Designing a minibinder against a bacterial peptidase C39 domain

The surface covered by the binder ran from the nonpolar face of a target helix, along a neighbouring loop, to a site framed by strands and a cysteine. The target was a bacterial peptidase C39 domain-containing protein, and the binder had 79 residues. All structures and binding effects described here came from computation, not from measurement.

Target sequence: MISNVPFYAQEAYQCGPASLAGVMNYWKVNITPDDIAKEIYSKSAKGTLNIDMVIYPQKKGLLAEQYSGNMQDLKKNIDSGYPLIVLVDYGFWAVQANHFMVVVGYNEDGVIVNSGKDKGKFISEGDFIKTWEKTKFWTLLIKRK

Starting binder: NEFEELIKIHPKAKEAIVKYVLFLRKNPGISPDSEESKKILREVFKALGKSEEDFKNKKKRKKMVKLLEKFKPYLQYDQ

At the outset, the binder's first helix lay against the target's Ile51 and Ile55. Its second helix met the target's Asp52 and the loop from Ser42 to Leu49, and its C-terminal tail reached past Asn50 toward Cys15 and Phe100. A script chose the edits, and each design was built on the running best and compared with it.

1. Q76N + D78K was predicted to weaken binding greatly. In the binder's tail, Gln76 had rested against the target's Asn50, Leu87 and Thr135, and Asp78 against Cys15 and Phe100. The edits shortened one side chain and reversed the charge of the other. The variant could not be placed reliably on the target, leaving their separate effects unknown.

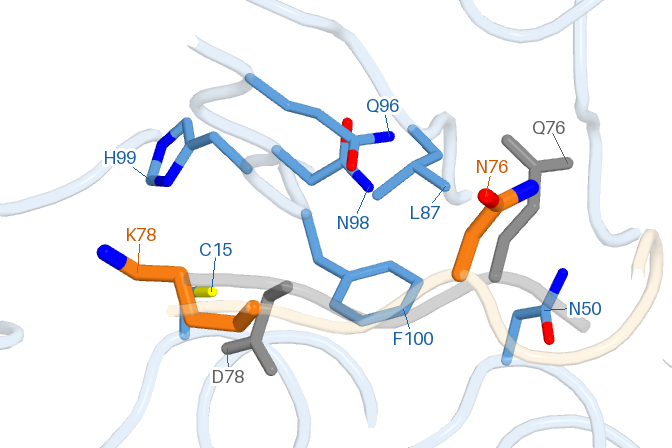
Q76N + D78K near target Cys15, Asn50, Leu87 and Phe100, with old side chains gray, new ones orange and target residues blue. Each close-up shows one of several predicted models, with close polar atoms joined by dashes; some don't hold up in repeat predictions, and the text doesn't count them.

2. With E15V + P73S, predicted binding was essentially unchanged. The binder's Glu15, in the second helix, had hydrogen-bonded to the target's Ser42 and Ser44, whereas valine kept no lasting contact. Binder position 73 only grazed the target's Lys136 with either residue. The glutamate's bonds thus seemed dispensable in this setting, and the starting design remained the running best.

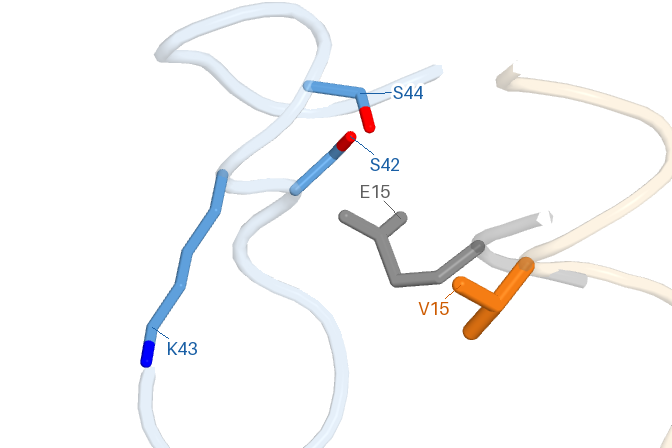
E15V beside target Ser42, Lys43 and Ser44.

3. Y74R + D78E was expected to enhance affinity and became the running best. Binder position 74 kept its backbone hydrogen bond to the target's Asn50. Glu78, one methylene longer than aspartate, retained the contacts with the target's Cys15, Thr48 and Phe100, and added contact with Asn98 and hydrogen bonds to His99 and the backbone of Gly16 and Phe100. The binder's Gln79 shifted from the target's Asn98 to Ala45. Backbone amides are good partners for a carboxylate, so the longer reach plausibly helped, although neither edit was tested alone.

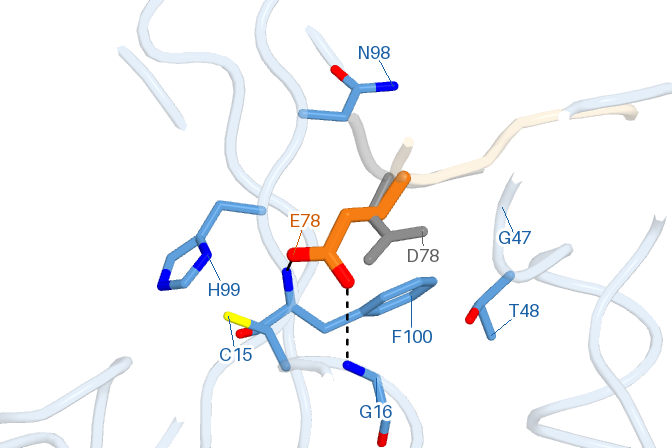
D78E among target Cys15, Gly16, Thr48, Asn98, His99 and Phe100.

4. E4D + E78P was computed to be highly unfavorable, and no dependable complex emerged. The binder's Glu4, in the first helix, had hydrogen-bonded to the target's Gln66, and aspartate offered less reach. Proline at binder position 78 lacked both the carboxylate and a backbone NH, which probably undermined the bonding around the target's Gly16, Thr48 and Phe100.

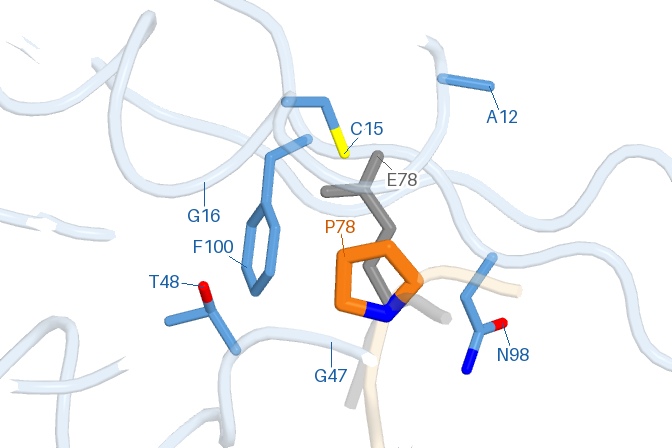
E78P near target Cys15, Gly16, Thr48 and Phe100.

5. F3D + E78D was far inferior by the score, with no trustworthy placement of the binder. Aspartate put a charge where the binder's Phe3 had covered the target's nonpolar Ile51, and the second edit shortened the acid in the tail. Since the starting design had docked with Asp78, the reversion was unlikely to be the whole explanation.

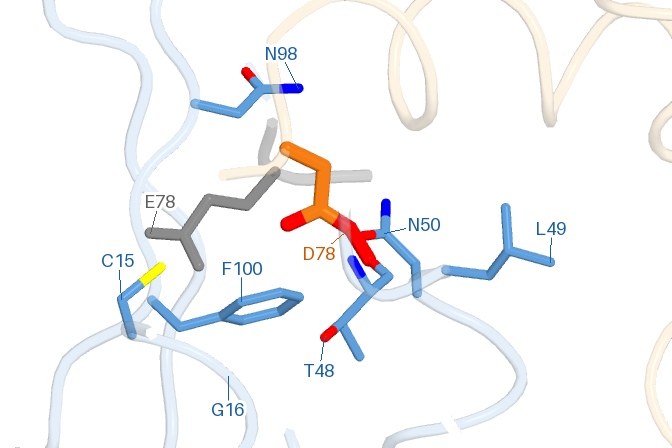
E78D near target Cys15, Gly16, Thr48 and Phe100.

6. Predicted binding was reduced by F3I + E4R. The binder's Ile3 no longer held contact with the target's Ile51, which the binder's Phe71 now touched. Arg4 gave up the hydrogen bond to the target's Gln66 and lay along Val54 and Ile55. Losing the aromatic ring, or bringing a positive charge to this nonpolar face, may have outweighed the new contacts.

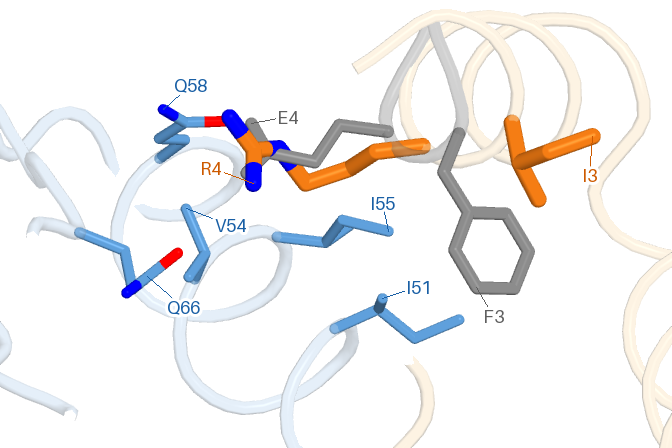
F3I + E4R near target Ile51, Val54, Ile55 and Gln66.

7. Q76A + Q79T was expected to reduce affinity sharply. The binder's Ala76 preserved the backbone hydrogen bonds to the target's Asn50 but was too short to reach Leu87 or Thr135. At the binder's terminus, Thr79 lost the bond to the target's Ala45 and only brushed Asn98. Backbone pairing alone was apparently not enough to replace what the glutamines had supplied.

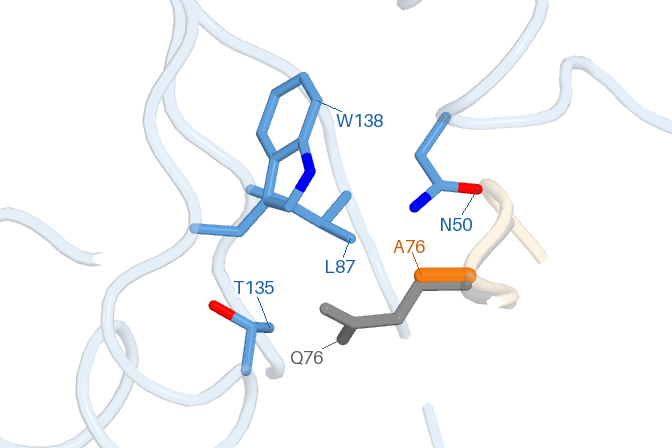
Q76A near target Asn50, Leu87, Thr135 and Trp138.

8. E4H + I7Y was computed to be strongly unfavorable. The binder's His4 traded the bond to the target's Gln66 for contact with Ile51. Tyr7 still touched the target's Ile55, spread onto Ile51 and hydrogen-bonded to Asp52. Elsewhere, the binder's Lys8 lost its bond to the target's Gln58, and Lys14 and Gln76 fitted less closely against the target's Asp52 and Thr135, respectively. The rings may have gained local contact at the expense of the overall fit.

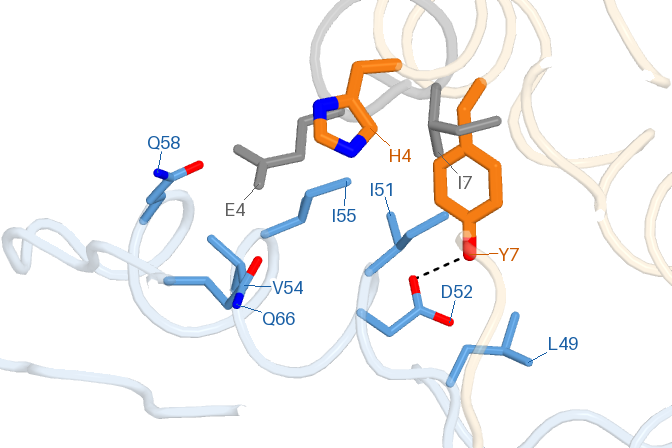
E4H + I7Y near target Ile51, Asp52, Ile55, Gln58 and Gln66.

9. For L24R + E78D, predicted binding was greatly reduced, and the binder's position was uncertain. Its Leu24, in the second helix, had made no lasting target contact, so arginine there might have disturbed the binder's own fold. Asp78 again shortened the side chain that had reached the target's Gly16 and His99. The two possible costs could not be separated.

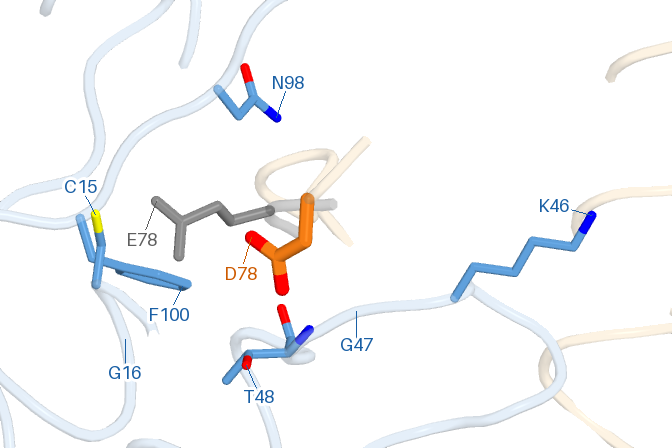
E78D, with the variant laid onto the earlier design's pose, near target Cys15, Gly16, Thr48 and Phe100.

10. Y77M + E78F was predicted to weaken binding severely, and the modelled complex was unreliable. The binder's Tyr77 had lain against the target's Ala45 and Leu49, and methionine replaced its flat ring with a flexible chain. Phenylalanine at binder position 78 could not accept the hydrogen bonds that glutamate had, which suggested that nonpolar bulk was a poor substitute even beside the target's Phe100.

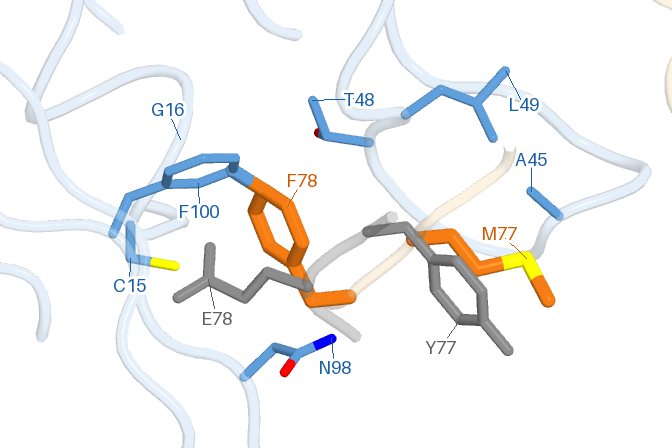
Y77M + E78F near target Cys15, Ala45, Leu49 and Phe100.

11. K14D + P73E was expected to reduce affinity substantially. The binder's Lys14, in the second helix, had touched the target's Leu49 and formed a salt bridge with Asp52. Aspartate instead set one negative charge beside another. Binder position 73 still only skimmed the target's Lys136, so repulsion in place of the salt bridge was the likelier cause.

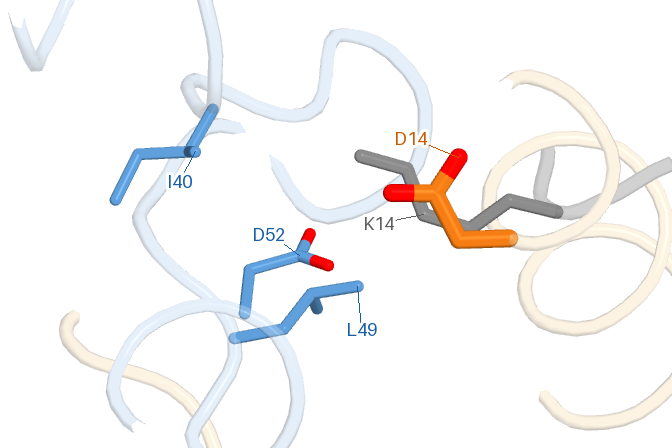
K14D near target Ile40, Leu49 and Asp52.

12. By the score, E15Q + L75M was much inferior, and it gave no credible docked structure. The binder's Glu15 had hydrogen-bonded to the target's loop from Ser42 to Ser44, and glutamine removed its charge. The binder's Leu75, in the tail, had only lightly touched the target's Leu49 and Asn50. Given that valine had been tolerated at position 15, these contacts did not readily explain so large a loss.

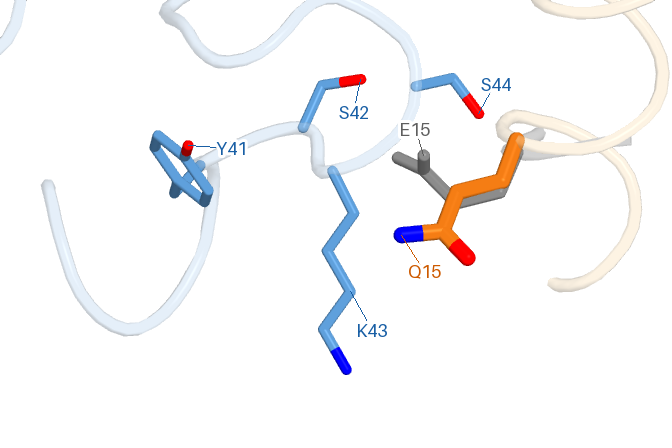
E15Q, with the variant laid onto the earlier design's pose, beside target Ser42, Lys43 and Ser44.

13. F3Y + Q76S was computed to be very unfavorable. The binder's Tyr3 still covered the target's Ile51. Ser76 kept the backbone bonds to the target's Asn50 and added a side-chain bond to it, but lost Leu87 and Thr135. As with alanine, short reach at position 76 was a plausible cause, though the tyrosine's hydroxyl could also have contributed.

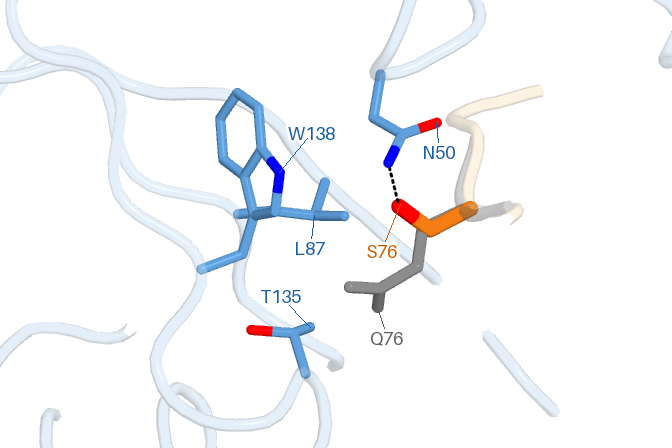
Q76S near target Asn50, Leu87, Thr135 and Trp138.

14. With E4L + E78I, predicted binding was heavily reduced, and the binder found no convincing position. Leucine removed the bond from binder position 4 to the target's Gln66. Isoleucine put a branched hydrocarbon where the binder's Glu78 had bonded to the target's Gly16, His99 and Phe100. That echoed the other losses of this carboxylate and left leucine's own effect unclear.

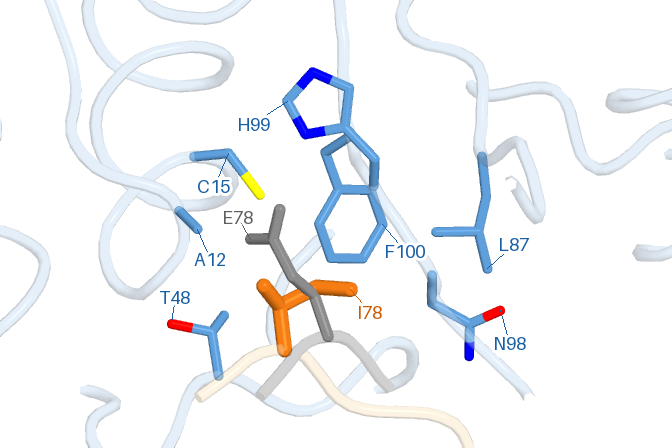
E78I near target Cys15, Thr48, Asn98, His99 and Phe100.

15. E15Q + K19H was predicted to weaken binding markedly. The binder's Gln15 lost the hydrogen bonds to the target's serine loop and merely grazed Ser44, as did both lysine and histidine at binder position 19. The binder's Val18 also lost its contact with that serine. A charged acceptor may have suited the loop better, but the neutral result with valine on the starting design kept this tentative.

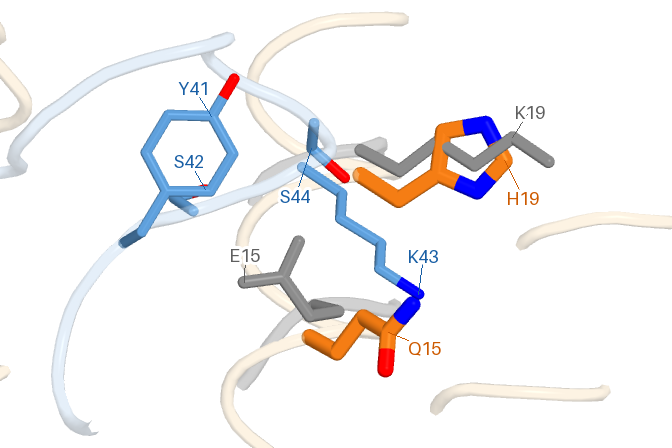
E15Q + K19H beside target Tyr41, Ser42, Lys43 and Ser44.

16. E4I + K19G was expected to enhance affinity and became the running best. The binder's Ile4 exchanged the hydrogen bond to the target's Gln66 for contact with Ile51, Val54 and Ile55. Gly19, like the lysine before it, was only marginally in touch with the target's Ser44. Covering the nonpolar helix face with an uncharged side chain was the likelier source of the gain, although the glycine's share was not isolated.

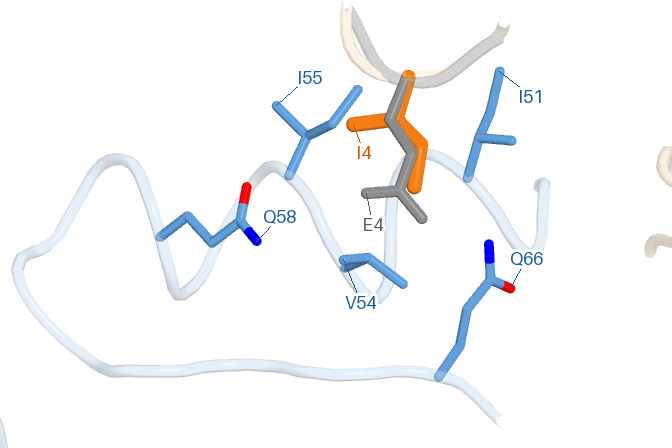
E4I near target Ile51, Val54, Ile55 and Gln66.

17. F3L + I30V was computed to be unfavorable. The binder's Leu3 still touched the target's Ile51, now joined by the binder's Leu75, while its Lys8 lost contact with the target's Ile55. Binder position 30, in a loop, made no lasting target contact with either residue. The smaller side chain at position 3 may have seated the helix less well, but the contacts gave no clear explanation.

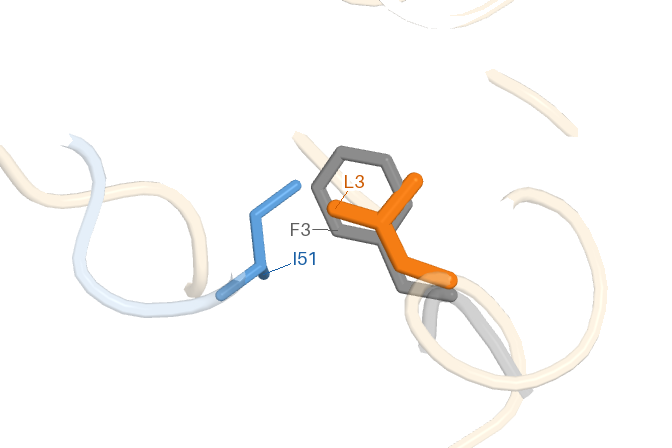
F3L beside target Ile51.

Design 16 was the best overall, carrying E4I + K19G + Y74R + D78E. It was far superior to the starting design by the score, and its interface was modelled with confidence.

Final binder: NEFIELIKIHPKAKEAIVGYVLFLRKNPGISPDSEESKKILREVFKALGKSEEDFKNKKKRKKMVKLLEKFKPRLQYEQ

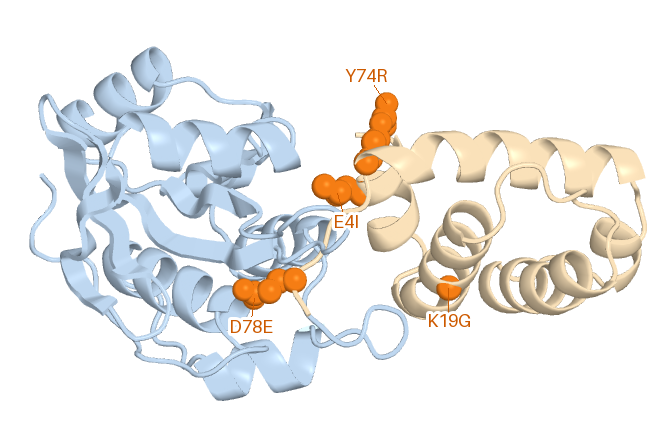
The final complex, with the target pale blue, the binder pale orange and the side chains that differ from the start as orange spheres.

Because edits came in pairs, the preferences at single positions remained inferences. In the binder's tail, the predictions favored glutamate at 78, long enough to bond to the target's Gly16, His99 and Phe100, and glutamine at 76, spanning the target's Asn50, Leu87 and Thr135. Tyr77 lay between them, against the target's Ala45 and Leu49. Designs with a shorter residue at 76, or a shorter, nonpolar or positive one at 78, all fared much worse.

Along the target's Ile51, Val54 and Ile55, the predictions favored nonpolar cover from the binder's Phe3, Ile4 and Ile7, and disfavored designs that introduced charges or new rings there. They also favored a positive residue at binder position 14, opposite the target's Asp52, where an acid was best avoided. Glutamate at binder position 15 suited the target's serine loop, though the evidence that it was needed was mixed.